The site on dimethyladenosine transferase poses a problem of shape and burial: a short helix displays leucine, alanine and proline side chains, with strands and loops alongside. A binder has to shield this greasy surface from water without stranding the polar groups around it. Here the starting point is a helical minibinder of 90 residues. All structures and effects on binding come from a prediction model, so they are informed guesses rather than measurements.

Target sequence: MSGSGRVVSSSIVVEAPPEVVFAILADPRQHARIDGSGSVRDTVSGPERLSRGATFGVDMKLAGLPYRISNRVVEFEEGRRIAWRHFGGHRWRYELEPEGDGTRVTESFDYSMYAAPQRLLIEALGFPGRNRRGIEETLRTLKVVAEADGREPVREGGS

Starting binder: EIDIAELIRELLNVMAEIFGGEEIEVDESAVDEVADELIRLLRRVLRYFERKIDSIPDEDERRAATMAYNKLKAKLKDLEELQRRRRRRR

Every mutation is in the binder, and each mutant is compared with the reference, the best design up to that point.

## Mutant 1

In Gly21Phe/Arg44Lys/Tyr48Ala/Ala65Lys, three of the replaced residues only graze the target, while Tyr48 lies against target Leu120, Glu123 and Ala124 and hydrogen-bonds to Glu123. The change seems to hurt predicted binding badly. The model finds no reliable pose. Losing the tyrosine's ring and hydroxyl is a plausible cause, though the other mutations may contribute.

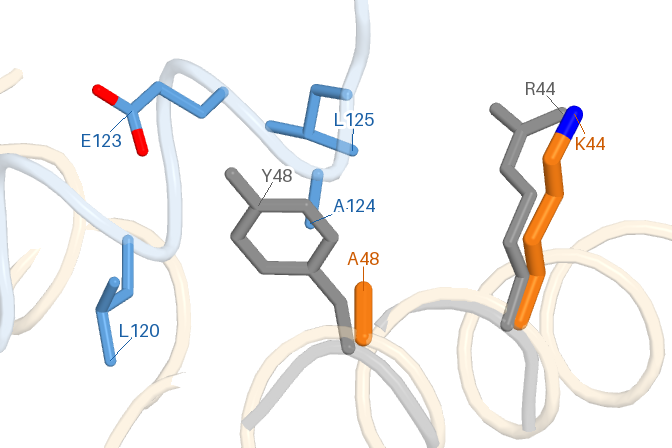
Tyr48Ala and Arg44Lys, overlaid on the reference pose near target Leu120, Glu123, Ala124 and Leu125, with old side chains gray, new ones orange and target residues blue. The close-ups each come from a single predicted structure, whose polar contacts are dashed; the text counts only contacts that most of the models share.

## Mutant 2

Ile18Thr/Leu41Ile/Glu61Val replaces Ile18, which covers target Pro117, Gln118 and Leu121; Leu41, which meets target Leu125; and Glu61, which touches target Ala116 and pairs with its Arg119. This is likely a far poorer binder than the reference. No placement is convincing, perhaps partly because threonine brings a hydroxyl to a hydrophobic contact.

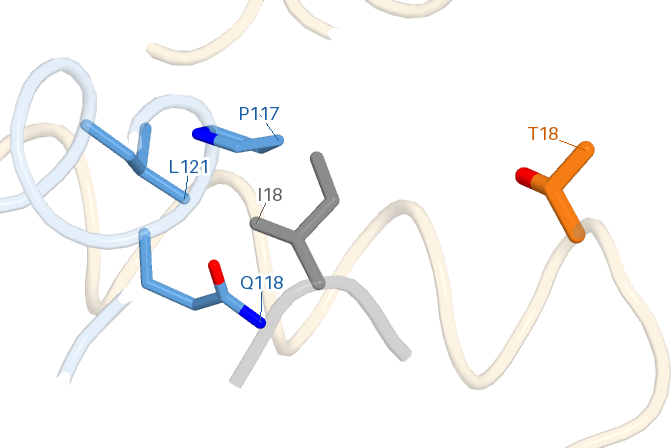
Ile18Thr, overlaid on the reference pose beside target Pro117, Gln118 and Leu121.

## Mutant 3

Leu41Ile/Tyr48Asn/Ala64Gly revisits Leu41 and Tyr48 on the target helix and trims Ala64, which rests on target Pro117. Predicted association is strongly disfavored relative to the reference, and the pose is uncertain. Asparagine lacks tyrosine's reach and glycine tends to loosen helices, so either could matter.

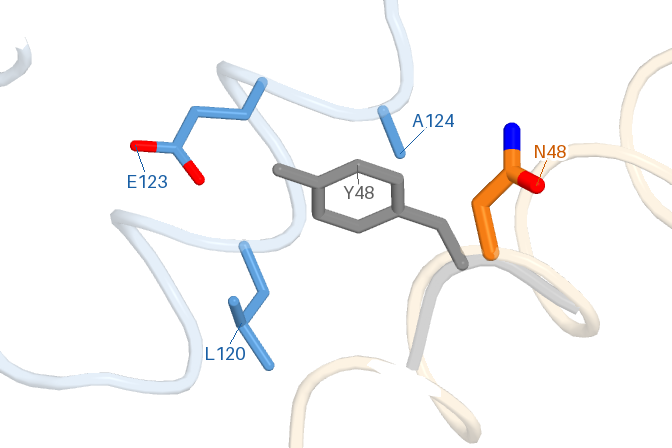
Tyr48Asn, superposed on the reference pose with target Leu120, Glu123 and Ala124.

## Mutant 4

Phe49Leu/Ile53Val shrinks Phe49, which sits on target Leu120 and Leu121, and Ile53, which just brushes that Leu120. Per the model, binding moves sharply downward. With no dependable pose to inspect, I can only infer that hydrophobicity alone is insufficient and that shape matters here.

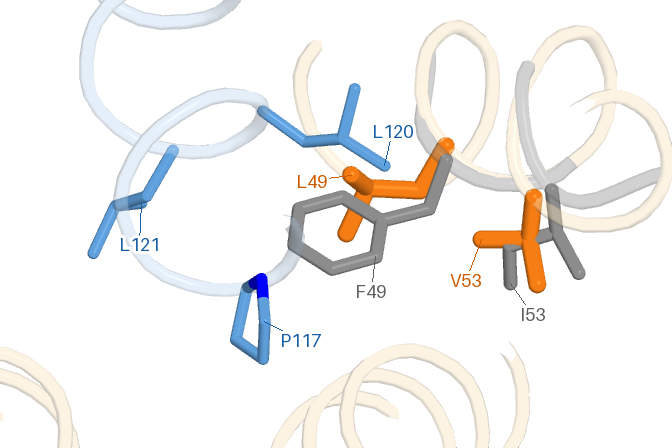
Phe49Leu and Ile53Val, overlaid on the reference pose near target Pro117, Leu120 and Leu121.

## Mutant 5

In Met15Ile/Lys52His/Met67Arg, Met15 touches target Leu121, Lys52 touches target Leu120, and Met67 has no lasting contact. The short version: likely no change in binding. Ile15 and His52 keep the same partners, and Arg67 stays clear. Binder Glu61 loses its salt bridge to target Arg119, which suggests that the pair is dispensable.

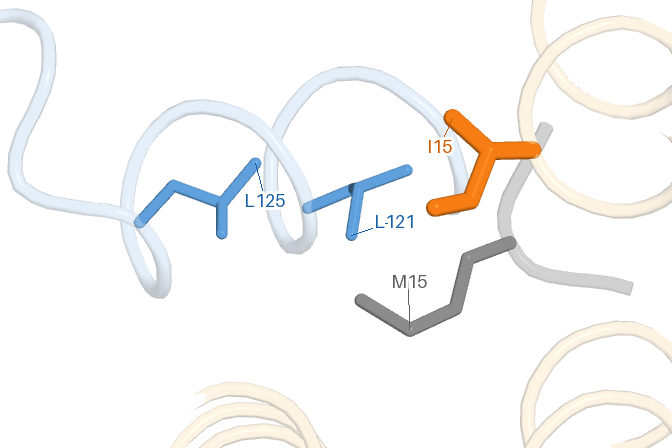
Met15Ile beside target Leu121 and Leu125.

## Mutant 6

Leu41Ala/Val45Ile/Phe49Asn alters one face of the binder's second helix, where Leu41 and Phe49 flank Val45, itself against target Leu121, Ala124 and Leu125. The change seems very damaging to predicted binding. The model cannot settle on a pose, plausibly because alanine and asparagine leave the target's leucines poorly covered.

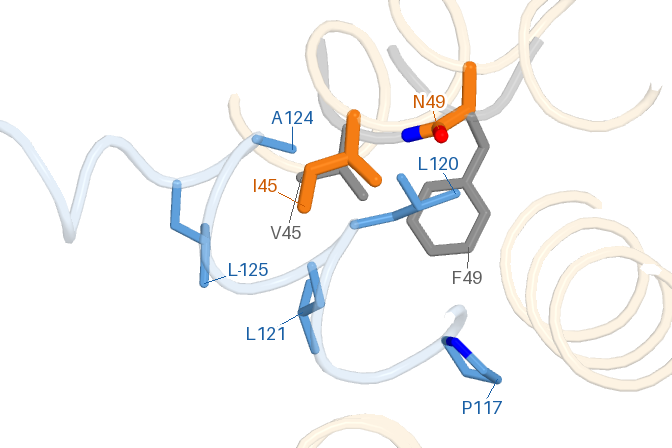
Phe49Asn and Val45Ile, superposed on the reference pose along target Leu120, Leu121, Ala124 and Leu125.

## Mutant 7

Ile18Met/Ile56Arg/Glu61Lys changes the residues around the start of the target helix: Ile18 on its Pro117, and Ile56 and Glu61 on its Ala116. The result is likely a much weaker binder than the reference. No trustworthy pose emerges. Two new positive charges near target Arg119 could be repulsive.

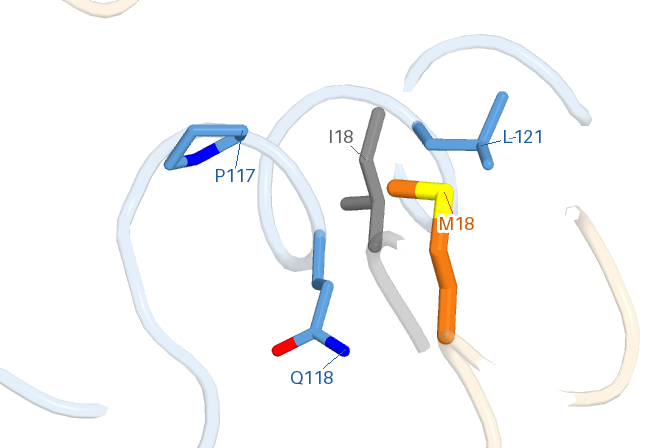
Ile18Met with target Pro117, Gln118 and Leu121.

## Mutant 8

Arg44Gln/Phe49Trp/Ile56Arg replaces Arg44, at the edge of target Ala124 and Leu125, along with Phe49 on the target's leucines and Ile56 on its Ala116. Modelled association is heavily disfavored, and docking is uncertain. Tryptophan may fit poorly, but Ile56Arg, shared with the previous mutant, is equally suspect.

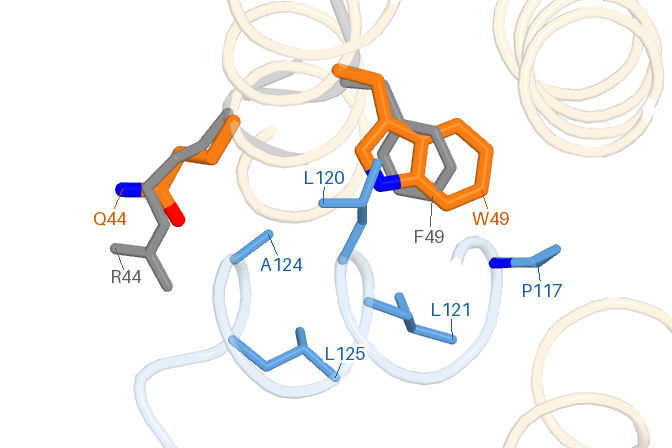
Phe49Trp and Arg44Gln, overlaid on the reference pose near target Leu120, Leu121, Ala124 and Leu125.

## Mutant 9

Leu12Trp/Met15Ile enlarges Leu12, which makes no consistent target contact, and again replaces Met15 on target Leu121. Per the model, binding moves neither up nor down. Trp12 just reaches target Leu65 and Ile15 skims target Leu121, contacts probably too light to matter.

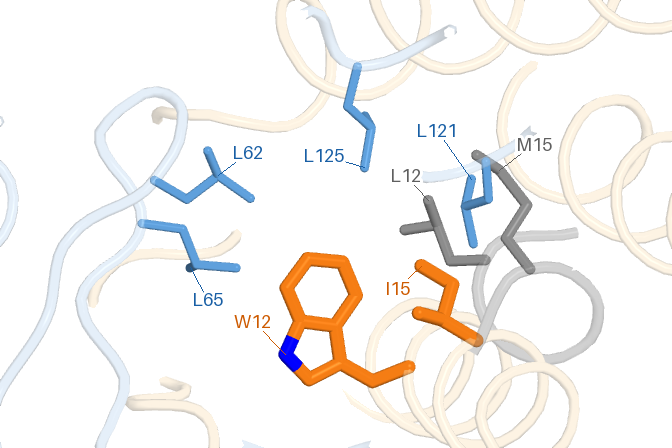
Met15Ile and Leu12Trp with target Leu62, Leu65, Leu121 and Leu125.

## Mutant 10

Ile18Val/Tyr48Trp/Ala64Pro/Ala65Glu changes Ile18 and Tyr48, both against the target helix, and two alanines near target Pro117. In short: likely far worse binding. The pose is unresolved. Proline may disrupt the binder's third helix, and tryptophan lacks the hydroxyl that can serve target Glu123.

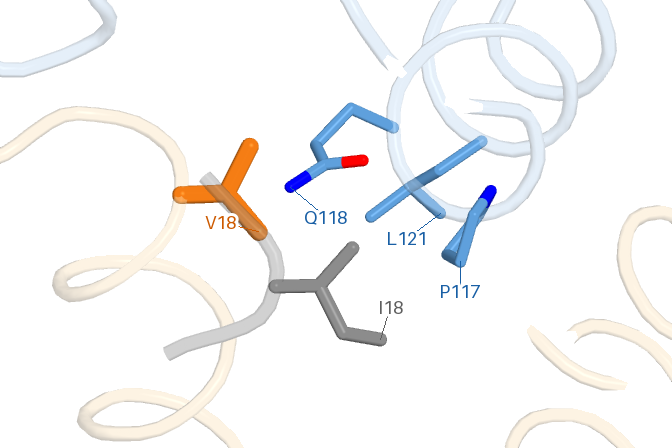
Ile18Val, superposed on the reference pose beside target Pro117, Gln118 and Leu121.

## Mutant 11

Met15Ile/Ile18Val/Gly21Glu/Phe49Met alters three residues touching target Leu121, plus Gly21, which grazes target Phe87. The change seems to hurt predicted binding. Glu21 forms a salt bridge with target Arg85, lies on its Phe87 and hydrogen-bonds to the backbone of its Gly88. However, Met49 holds no stable contact, and binder Val18 and Val45 both lose target Leu121. The lost hydrophobic packing probably outweighs the polar gains.

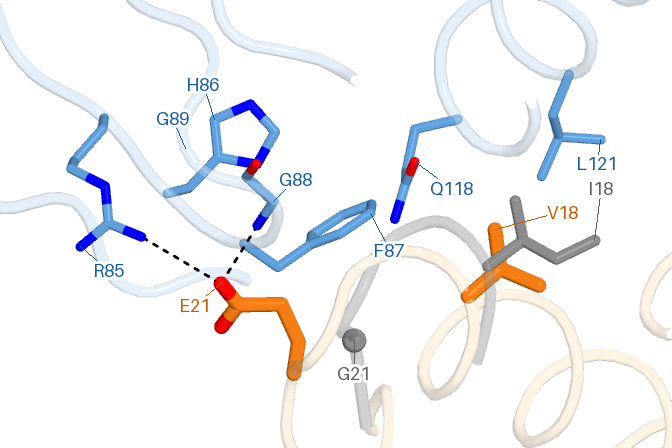
Ile18Val and Gly21Glu with target Arg85, Phe87, Gly88, Gln118 and Leu121.

## Mutant 12

Arg44Leu/Val45Thr/Glu61Tyr/Ala64Glu works at both ends of the target helix, with Arg44 and Val45 near its Ala124, Glu61 on its Ala116 and Ala64 on its Pro117. This is likely a far poorer binder than the reference. No credible pose remains; polar groups at binder positions 45 and 64 may be costly to bury.

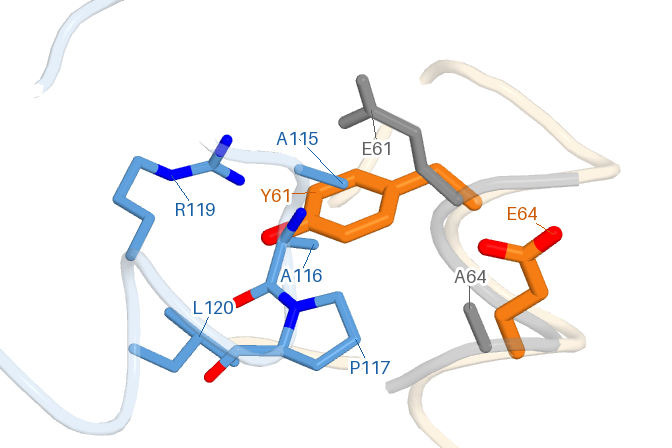
Glu61Tyr and Ala64Glu, overlaid on the reference pose near target Ala116, Pro117 and Arg119.

## Mutant 13

In Met15Ile/Phe19Leu/Val26Phe/Ala30Val, Met15 touches target Leu121 and Phe19 meets target Tyr114, Leu121 and Ile122, while loop residues Val26 and Ala30 have no regular partner. Predicted association is favored, and this mutant becomes the reference, with all four mutations retained.

Phe26 now lies on target Leu65 and Tyr67, and Val30 on target Pro66. Leu19 adds target Phe87 and Gln118, while binder Leu38 and Leu41 reach target Leu65 and Leu62, respectively. Some packing on the target helix is lost, but covering a second hydrophobic patch, on the strands, probably more than compensates. No single mutation can take the credit.

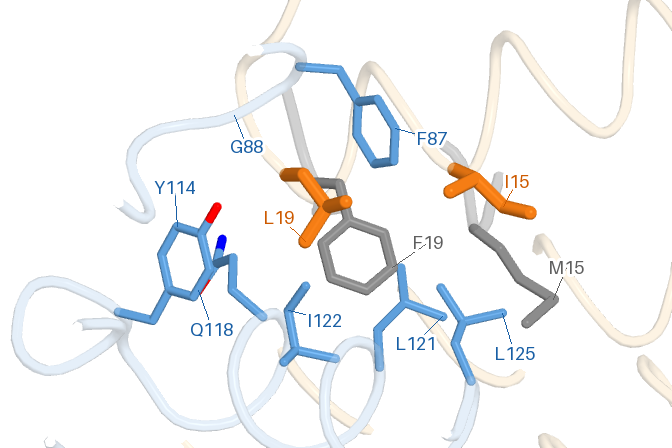
Phe19Leu and Met15Ile among target Phe87, Tyr114, Gln118, Leu121, Ile122 and Leu125.

## Mutant 14

Ile8Phe/Phe49Ile/Pro57Val/Glu61Ile replaces Ile8, which brushes target Leu65; Phe49, on target Leu120 and Leu121; Pro57, which has no steady partner; and Glu61, now hydrogen-bonded to the backbone of target Ala116. Per the model, binding falls steeply.

Ile49 trades target Leu120 for Ala124, Ile61 cannot make the hydrogen bond, and Phe8 and Val57 find no lasting contact. Binder Tyr48 also loses target Leu120 and its bond to Glu123, suggesting that the Phe49 ring helps position its neighbor.

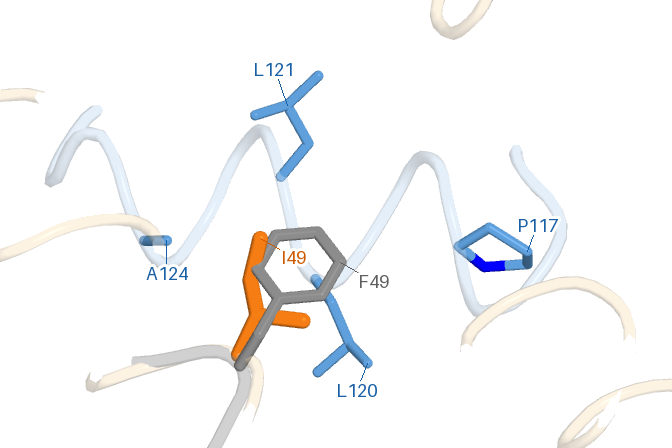
Phe49Ile with target Pro117, Leu120, Leu121 and Ala124.

## Mutant 15

In Leu12Trp/Leu38Gln/Lys52Asn, Leu12 skims target Leu65, Leu38 rests on it, and Lys52 touches target Leu120. The short version: likely better binding, and all three mutations pass into the new reference.

Trp12 packs against target Leu62 and Leu65. Gln38 keeps its contact while hydrogen-bonding to the backbone of target Leu62 and Ala63, which leucine's side chain cannot do. Asn52 stays on target Leu120. Tryptophan seemed to add nothing in mutant 9, so any benefit from it may depend on the binder already engaging the strands.

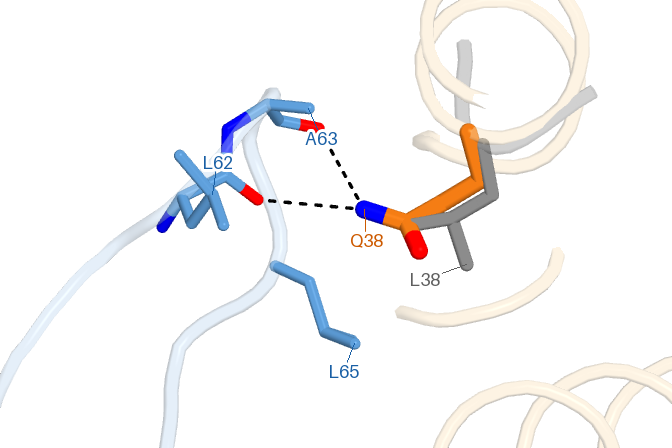
Leu38Gln beside target Leu62, Ala63 and Leu65.

## Mutant 16

Leu19Phe/Gly21Glu restores the original ring where Leu19 contacts target Phe87, Tyr114, Gln118, Leu121 and Ile122, and replaces Gly21, which grazes target Phe87 and Gly88. The change seems to help predicted binding, and both mutations are kept.

Phe19 holds those partners and adds target Gly88 and Leu125. Glu21 lies on target Phe87 and hydrogen-bonds to the Gly88 backbone. Unlike in mutant 11, the glutamate comes with Ile18 and Phe49 intact, which may explain the different outcome.

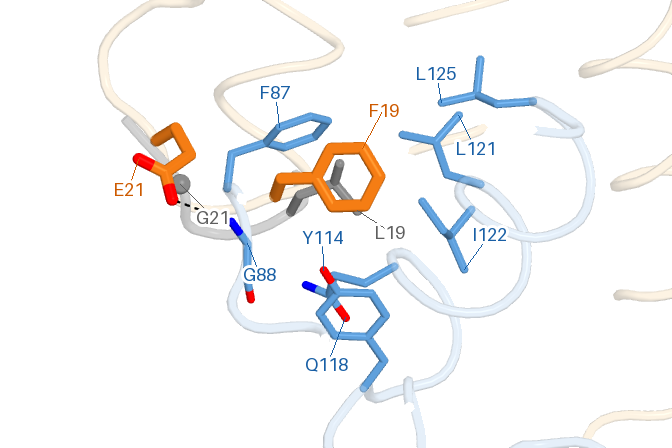
Leu19Phe and Gly21Glu among target Phe87, Gly88, Tyr114, Gln118, Leu121, Ile122 and Leu125.

## What the target wants

Mutant 16 is the best design overall, predicted to bind far better than the start, with a confidently modelled interface.

Final binder: EIDIAELIRELWNVIAEIFGEEEIEFDESVVDEVADEQIRLLRRVLRYFERNIDSIPDEDERRAATMAYNKLKAKLKDLEELQRRRRRRR

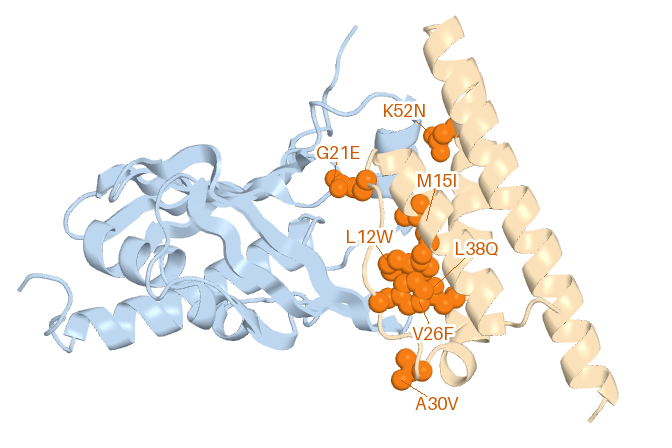
The final complex, with the target pale blue, the binder pale orange and side chains that differ from the start as orange spheres.

The predictions favor a close hydrophobic fit over the target helix, supplied by binder Ile18, Phe19, Leu41, Val45, Tyr48 and Phe49, with Ile56 and a small Ala64 against target Ala116 and Pro117. They also favor covering target Leu62, Leu65, Pro66 and Tyr67, using aromatic rings at binder positions 12 and 26 and valine at 30. Binder residues 25 and 27 add main-chain hydrogen bonds to that strand.

Polar side chains appear most useful where they have a partner: binder Tyr48 with target Glu123, and binder Glu21, Gln38, Arg44 and Glu61 with the target backbone. Binder positions 15 and 52 look tolerant.

The model argues against replacing binder Ile18, Tyr48 or Phe49, putting positive charge near target Arg119, or trading hydrophobic packing for a salt bridge. These mutations always came in groups, so the pattern is firmer than the verdict on any one residue.